Client: Which surface does this 66-residue minibinder cover on its target, a chalcone isomerase domain-containing protein from Piscirickettsiaceae?

The target sequence is: MFLTSKMSRFYAVMGLMAALIQPSWAQPSPSVTGITLDESVLAALPLRSQATATWLFIDVYKAALYAPQTSKAQSILDDSTPLKLKLCYLHKITKDEFVEAASKALPAKLTPSLQSAVNGLHQAYRDVKPDDCYQLSYSAQQGVVLSLNDVPVYQDKTPGFKALYFGIWLGKEPLSETVKETLLEPL

The starting binder is: QETWFSLIWRSQELLESEDGKKDKEKIREVYDAVKKYKDENPDSLDEDKKRFAENALEKLKELLNQ

Folding the sequences together gives this model.
């Protein structure tokens, strides 16, 4: 009679529905082939500071600095300190403009290995539109990783590269003294 | 030929520097270069790039009038 077939369909639907539910809040970051993020270390980094970069009285990007709660400004560039800098843009910026800006804050003379790391990172830049974000992240295990909208696009473990490239924002001669001072003040 | 980005960067450097804000010769040079670029490249400047160039010209002109 007709009752038995409806009960069979109901149980099968219940079983399939349960198998399809996955929590979305635990998804790992996407990666490019051969790039492995130190996700547990990076996810544990608290937001320490924020700054807005302004050029000709126009806001260009918003910066967010993530670092261990115990970190101090004088040690932020140490290779022992995991670090994450998120830069979200309010304007279209071309890859050539990113490279030109970085070159103003980088030393003119680099070792061959550091020059190779800089060249590799600069080749990975792409144009951004408003609301696109670059993230520069570091741990001793992963080295330096550049990500665009949470997608890793370059990784380099060359000794000294963390201090060199994060130095564009946080170093002795940064791109903007105001942004550096704002990001480091709470530390 | 100097890029739009380089000209906007030079404008910002003058505005951030106490010595740069007093260097009328350099301010005039950068003002004229930004104006020339804007006038000669109307099709390459979207509205966003125009806004940066217009702010540069305005602020540099204010410095020249001090």
């Amino acid at each position: 009679m007709f009752l038995t077939s409806k009960m069979s369909r109901f149980y099968a639907v219940m079983g399939l529905m349960a198998a399809l539910i996955q929590p979305s809040w635990a998804q790992p970051s996407p990666s490019v082939t051969g790039i492995t993020l130190d996700e547990s270390v990076l996810a544990a980094l608290p937001l320490r500071s924020q700054a807005t970069a302004t050029w000709l009285f126009i806001d260009v990007y918003k910066a967010a600095l993530y670092a261990p709660q115990t970190s101090k400004a004088q040690s932020i560039l140490d290779d022992s300190t995991p670090l994450k800098l998120k830069l979200c843009y309010l304007h279209k910026i071309t890859k050539d403009e990113f490279v030109e800006a970085a070159s103003k804050a980088l030393p003119a003379k680099l070792t061959p290995s550091l020059q190779s790391a800089v060249n590799g990172l600069h080749q990975a830049y792409r144009d951004v539109k408003p609301d696109d974000c670059y993230q520069l992240s570091y741990s001793a295990q992963q080295g330096v990783v550049l990500s665009l909208n949470d997608v890793p696009v370059y990784q380099d473990k060359t000794p000294g590269f963390k201090a060199l490239y994060f130095g564009i924002w946080l170093g002795k001669e940064p791109l903007s003294e105001t942004v550096k001072e704002t990001l480091l003040e709470p530390l | 030929q100097e890029t739009w980005f380089s000209l906007i960067w030079r404008s910002q450097e003058l505005l951030e520097s106490e010595d740069g804000k007093k260097d009328k010769e350099k301010i005039r040079e950068v003002y004229d270069a930004v104006k020339k670029y804007k006038d000669e490249n109307p099709d390459s400047l979207d509205e966003d790039k125009k806004r940066f160039a217009e702010n540069a010209l305005e602020k540099l002109k204010e410095l020249l009038n001090q």

Consultant: It covers a hydrophobic stretch comprising Trp55, Leu56, Phe57, Ile58 and Val60, plus His91 and a helix carrying Glu97, Glu100, Ala101 and Lys104. The binder uses its first and fourth helices. All structures and outcomes here are computed, not measured. Each trial swaps binder residues in the best design so far, the template.

Client: The first trial is p.Phe5Trp + p.Ile8Phe + p.Phe52Tyr. All three residues touch target Trp55; Phe5 also meets the target helix, and Phe52 reaches Leu56, Ile58, Val60 and His91. What effect is expected?

Consultant: Binding is expected to diminish greatly. Tyr52 hydrogen-bonds to His91 but loses Trp55, Leu56 and Val60, while Trp5 leaves Glu100 and Ala101. The added bulk may disturb the fit, though no single swap can be blamed.

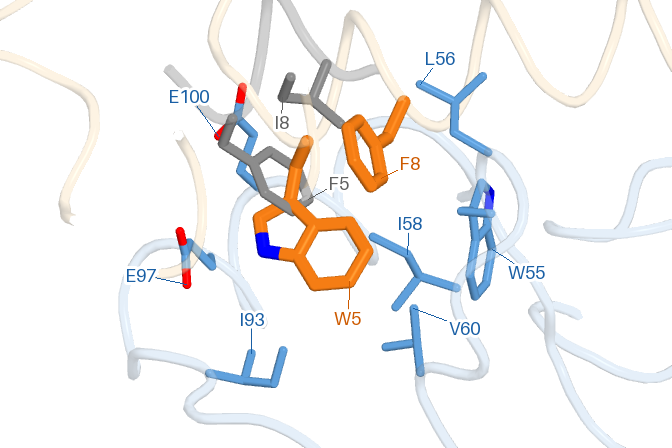
The p.Phe5Trp + p.Ile8Phe swaps near target Trp55, Leu56 and Glu97, with old side chains gray, new ones orange and target residues blue. These views use one predicted model apiece and draw its polar contacts as dashes; the description keeps to bonds found in a majority of the models.

Client: Binder Ser6 only grazes target Glu100. With p.Ser6Arg, would binding suffer?

Consultant: Yes, predicted binding suffers. Arg6 forms a salt bridge with Glu100, and binder Glu13 another with Lys104, but Ile8 loses target Trp55. Exposed charge pairs may be poor compensation for hydrophobic packing.

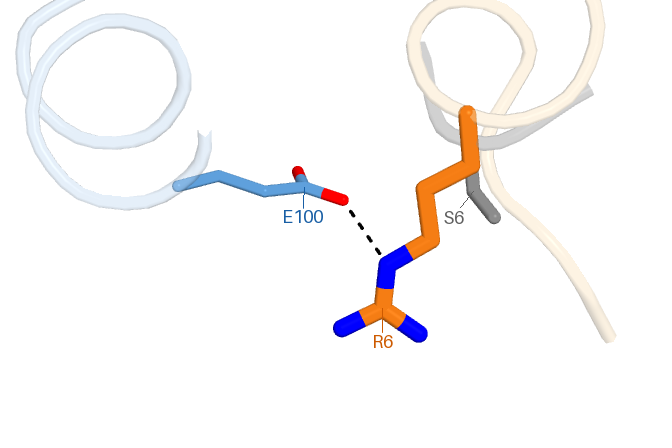
The p.Ser6Arg swap beside target Glu100.

Client: Binder Asp48 rests against target His91 and hydrogen-bonds to it. Is p.Asp48His neutral?

Consultant: No, it is predicted to be detrimental. His48 keeps those contacts, yet binder Ile8 loses Trp55 and Trp9 loses Ala101. Perhaps the larger ring nudges the whole binder.

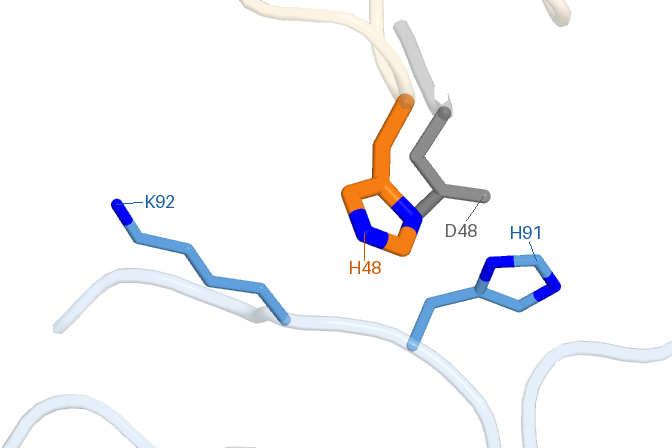
The p.Asp48His swap with target His91 and Lys92.

Client: In the fourth helix, Arg51 lies against target Ile58, and Ala56 against Leu56. Does p.Arg51Phe + p.Ala56Glu weaken binding?

Consultant: Yes, severely in the prediction, which finds no reliable placement for the binder. A charged glutamate against leucine is a plausible cause, but the swaps aren't separated.

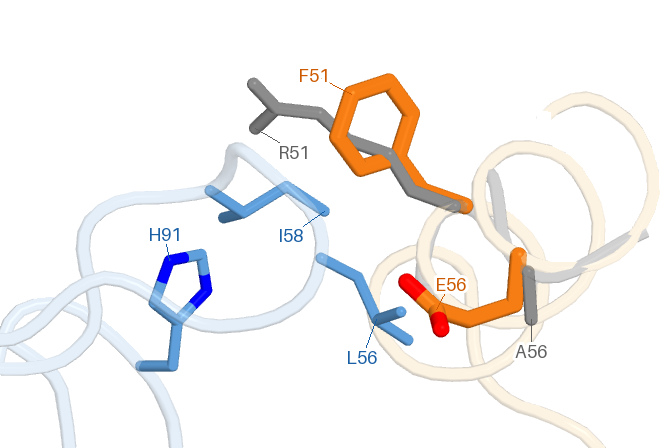
The p.Arg51Phe + p.Ala56Glu variant overlaid on the template's pose, with target Leu56, Ile58 and His91.

Client: Binder Ile8 contacts target Trp55 and Leu56, while Lys49 brushes Glu97. Is p.Ile8Met + p.Lys49Gln bad news?

Consultant: No, good news: predicted binding rises, and this becomes the template. Met8 keeps both partners, Gln49 has no persistent contact, and binder Glu13 pairs with Lys104. Flexible methionine may fit more comfortably than branched isoleucine, although either swap could be responsible.

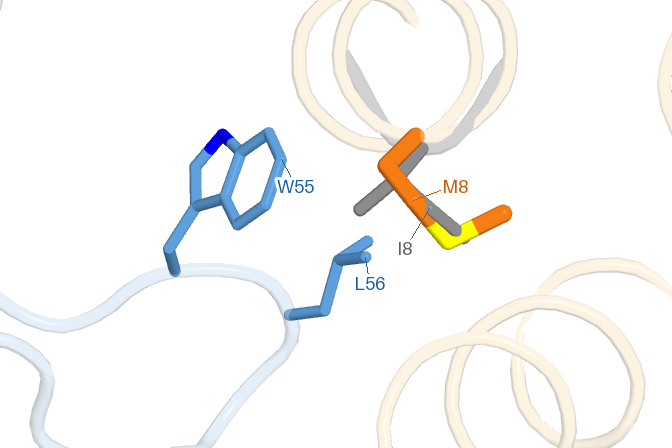
The p.Ile8Met swap against target Trp55 and Leu56.

Client: Binder Trp4 skims target Trp55 and Glu97; Asn55 hydrogen-bonds to the Leu56 backbone and touches Ile58. Predict the outcome of p.Trp4Phe + p.Asn55Val.

Consultant: Complex formation is predicted to be disfavoured. Phe4 makes no lasting contact, and Val55 meets Leu56 and Phe57 but cannot supply that hydrogen bond, a possible cost. Binder Phe52 also loses His91, and Glu13 its salt bridge.

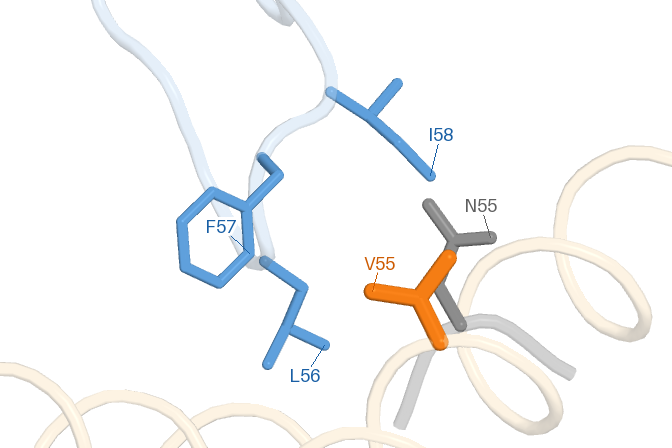
The p.Asn55Val swap among target Leu56, Phe57 and Ile58.

Client: What should I expect from p.Gln12Leu + p.Glu13Gln + p.Phe52Tyr? Gln12 touches target Trp55 and bonds to the Leu56 backbone, Glu13 pairs with Lys104, and Phe52 sits on the hydrophobic patch.

Consultant: Much weaker binding is expected. Leu12 packs against Trp55 and Leu56 without the hydrogen bond, and Gln13 loses the salt bridge. Tyr52 keeps phenylalanine's partners this time. The lost polar contacts may matter, as may a hydroxyl in hydrophobic surroundings.

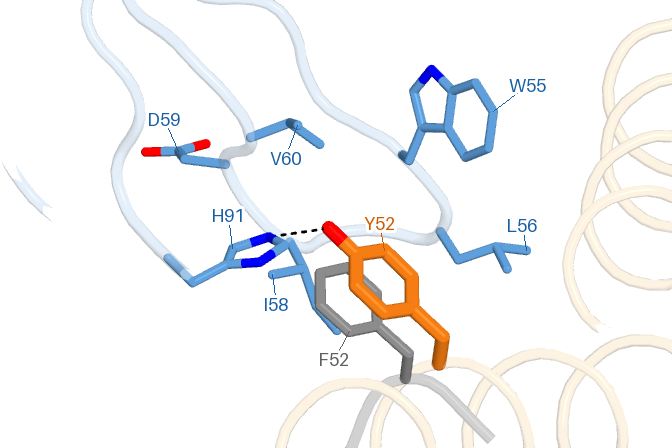
The p.Phe52Tyr swap with target Trp55, Leu56, Ile58, Val60 and His91.

Client: Binder Leu15 lightly touches target Leu56 and Phe57. Would binding suffer with p.Trp4Phe + p.Leu15Ile + p.Asn55Val, which revisits that earlier pair?

Consultant: No, it is predicted to hold roughly steady, and the template stays. Ile15 packs against Leu56, Val55 against Trp55 and Ile58, and binder Thr3 bonds to Glu100, while Phe5 and Trp9 lose Trp55. Ile15 seems to offset the pair's cost, perhaps by reseating the binder.

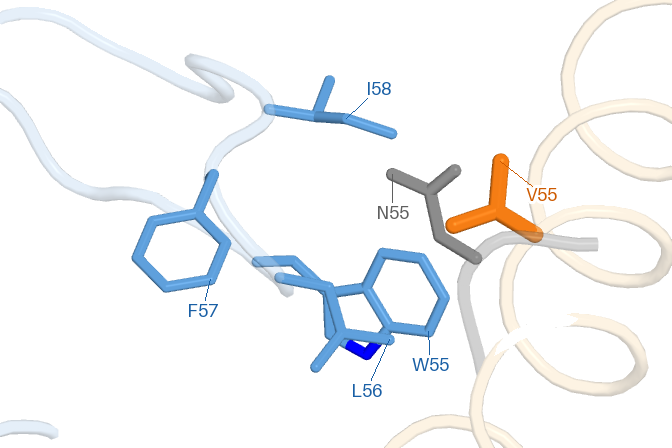
The p.Asn55Val swap beside target Trp55, Leu56, Phe57 and Ile58.

Client: Back to binder Arg51, on target Ile58, and Ala56, on Leu56. Is p.Arg51Tyr + p.Ala56Lys neutral?

Consultant: No, it is predicted to be highly detrimental, leaving no dependable pose. Both variants with a long, charged residue at binder position 56 behave this way, suggesting that spot needs something small or nonpolar.

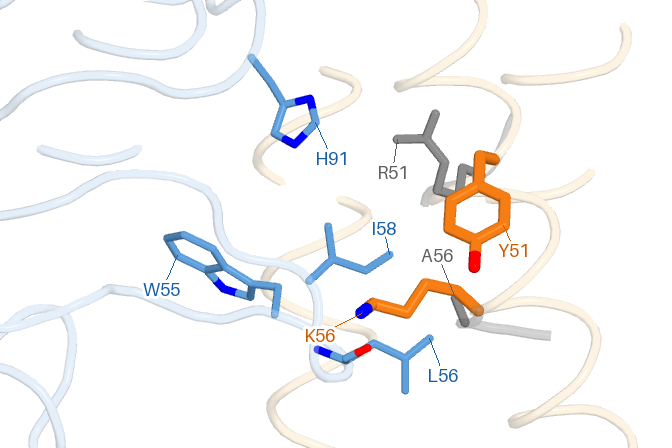
The p.Arg51Tyr + p.Ala56Lys variant near target Trp55, Leu56, Ile58 and His91.

Client: Does p.Ser11Ala + p.Phe52Met weaken binding? Ser11 grazes target Leu56, and Phe52 spans the patch from Trp55 to His91.

Consultant: Yes, greatly, according to the prediction. Ala11 still grazes Leu56, but Met52 retains only Leu56 and Ile58, and the binder's salt bridges to Lys92 and Lys104 disappear. Methionine probably cannot replace the ring's broad face.

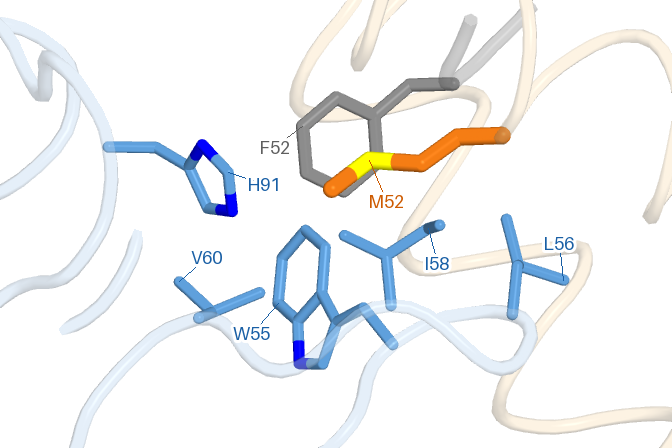
The p.Phe52Met swap with target Trp55, Leu56, Ile58, Val60 and His91.

Client: Glu40 and Pro42, in the binder's third helix, have no stable target contact; Arg51 touches Ile58. Is p.Glu40Asp + p.Pro42Glu + p.Arg51Tyr bad news?

Consultant: No, predicted binding rises, and all three enter the template. Tyr51 covers both Ile58 and His91, plausibly suiting them with its flat ring. Binder Trp4 settles onto Trp55 and Glu97, and Thr3 bonds to Glu100, though Glu13 loses its salt bridge. Asp40 and Glu42 stay off the interface but could contribute indirectly. This also points toward Lys56 as the earlier problem.

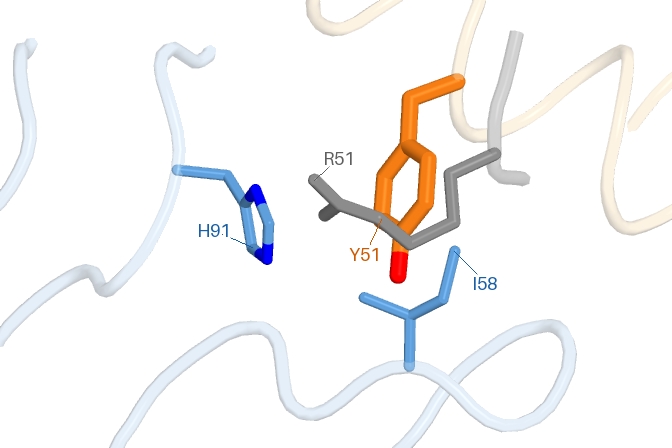
The p.Arg51Tyr swap against target Ile58 and His91.

Client: Binder Phe5 now contacts target Trp55, Glu100, Ala101 and Lys104, and Ala56 still meets Leu56. What is your forecast for p.Phe5Tyr + p.Ala56Lys?

Consultant: Complex formation is predicted to be strongly disfavoured, with no convincing pose. Lys56 is again suspect, so this says little about Tyr5 alone.

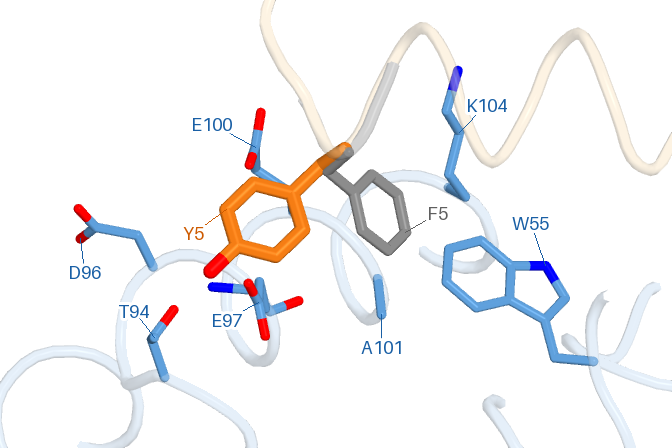
The p.Phe5Tyr swap overlaid on the template's pose, near target Trp55, Glu97, Glu100, Ala101 and Lys104.

Client: What is expected of p.Asp48Lys + p.Tyr51Arg + p.Asn55Asp? Asp48 bonds to target His91 and touches Lys92, Tyr51 covers Ile58 and His91, and Asn55 bonds to the Leu56 backbone.

Consultant: Binding is expected to diminish sharply, and the binder's position becomes uncertain. Arg51 was tolerated before, which casts suspicion on the others. Lys48 could repel target Lys92, and Asp55 lacks asparagine's hydrogen-bond donor.

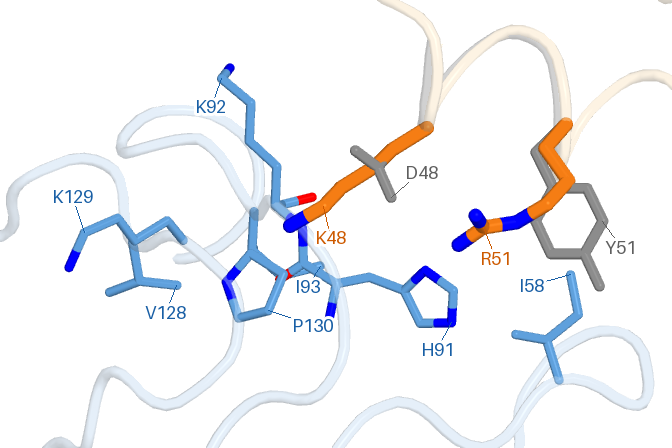
The p.Asp48Lys + p.Tyr51Arg swaps overlaid on the template's pose, near target Ile58, His91 and Lys92.

Client: Asp46, in a binder loop, forms a salt bridge with target Lys92. Would binding suffer with p.Asp46Asn?

Consultant: No, it is predicted to improve, making this the template. Asn46 merely brushes Lys92 and Thr94. The salt bridge appears dispensable, but the contacts don't explain the gain.

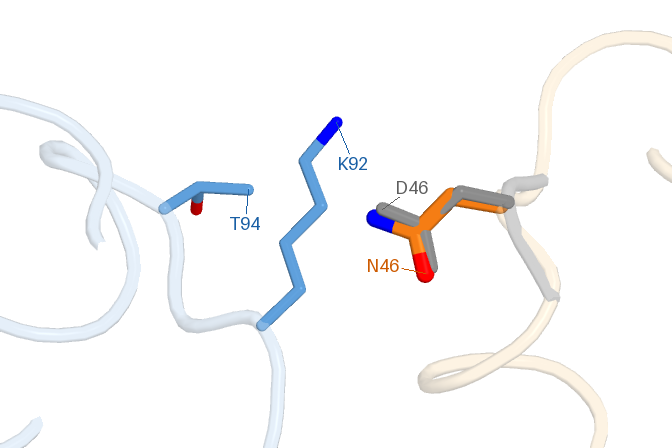
The p.Asp46Asn swap beside target Lys92 and Thr94.

Client: Binder Thr3 hydrogen-bonds to target Glu100, and Asn55 to the Leu56 backbone. Is p.Thr3Tyr + p.Asn55Trp neutral?

Consultant: No, the prediction is far worse, with no trustworthy pose. Either large ring could crowd a spot where a small polar side chain fits.

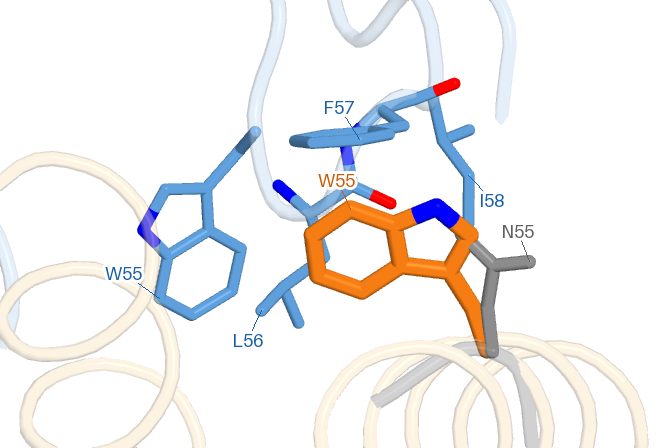
The p.Asn55Trp swap overlaid on the template's pose, with target Trp55, Leu56, Phe57 and Ile58.

Client: Binder Asp48 now hydrogen-bonds to target His91 and the Lys92 backbone. Does p.Asp48Tyr weaken binding?

Consultant: Yes, in the prediction it does. Tyr48 lies against His91, Lys92 and Pro130 but loses the hydrogen bonds. Since histidine also fares worse, a compact acidic group seems to suit this basic edge.

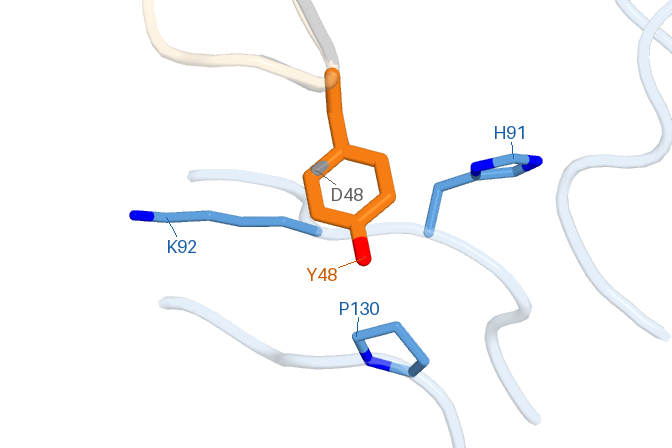
The p.Asp48Tyr swap with target His91, Lys92 and Pro130.

Client: Is p.Leu15His + p.Phe52Met bad news? Leu15 just reaches target Leu56, while Phe52 still spans the hydrophobic patch.

Consultant: Yes, predicted binding suffers. His15 meets Phe57, but Met52 only skims Trp55, Leu56 and Ile58. Thin packing accompanies methionine here both times, making it the likelier cause.

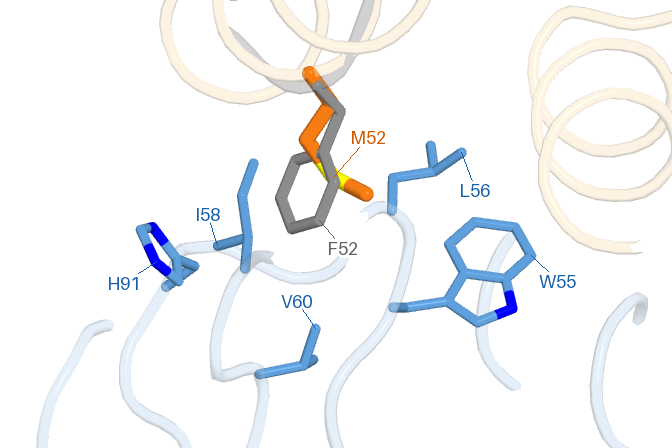
The p.Phe52Met swap among target Trp55, Leu56, Ile58, Val60 and His91.

Client: Which design is best overall?

Consultant: The one carrying p.Ile8Met + p.Glu40Asp + p.Pro42Glu + p.Asp46Asn + p.Lys49Gln + p.Arg51Tyr. It is predicted to bind far better than the start, with a confidently modelled interface.

Its sequence is: QETWFSLMWRSQELLESEDGKKDKEKIREVYDAVKKYKDDNEDSLNEDQKYFAENALEKLKELLNQ

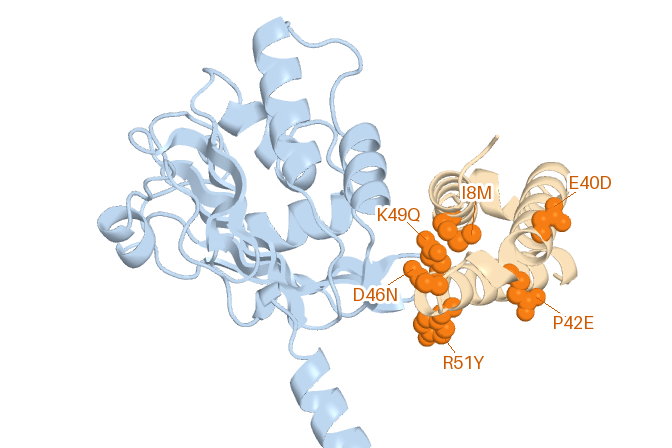
The final complex, target pale blue and binder pale orange, with side chains that differ from the start as orange spheres.

Client: So what does this target want from a binder?

Consultant: The predictions favor hydrophobic cover for target Trp55 and Leu56, supplied by binder Trp4, Phe5, Met8, Trp9 and Phe52, with Tyr51 over Ile58 and His91. Every variant replacing Phe52 fares worse, though always alongside other swaps.

Around that core they favor well-placed polar groups: binder Gln12 and Asn55 bonding to the target's Leu56 backbone, Asp48 to His91 and Lys92, and Thr3 to Glu100. Position 46 does better with neutral asparagine than aspartate.

They argue against long, charged residues in place of binder Ala56, rings at position 48, and salt bridges gained at the expense of packing on target Trp55.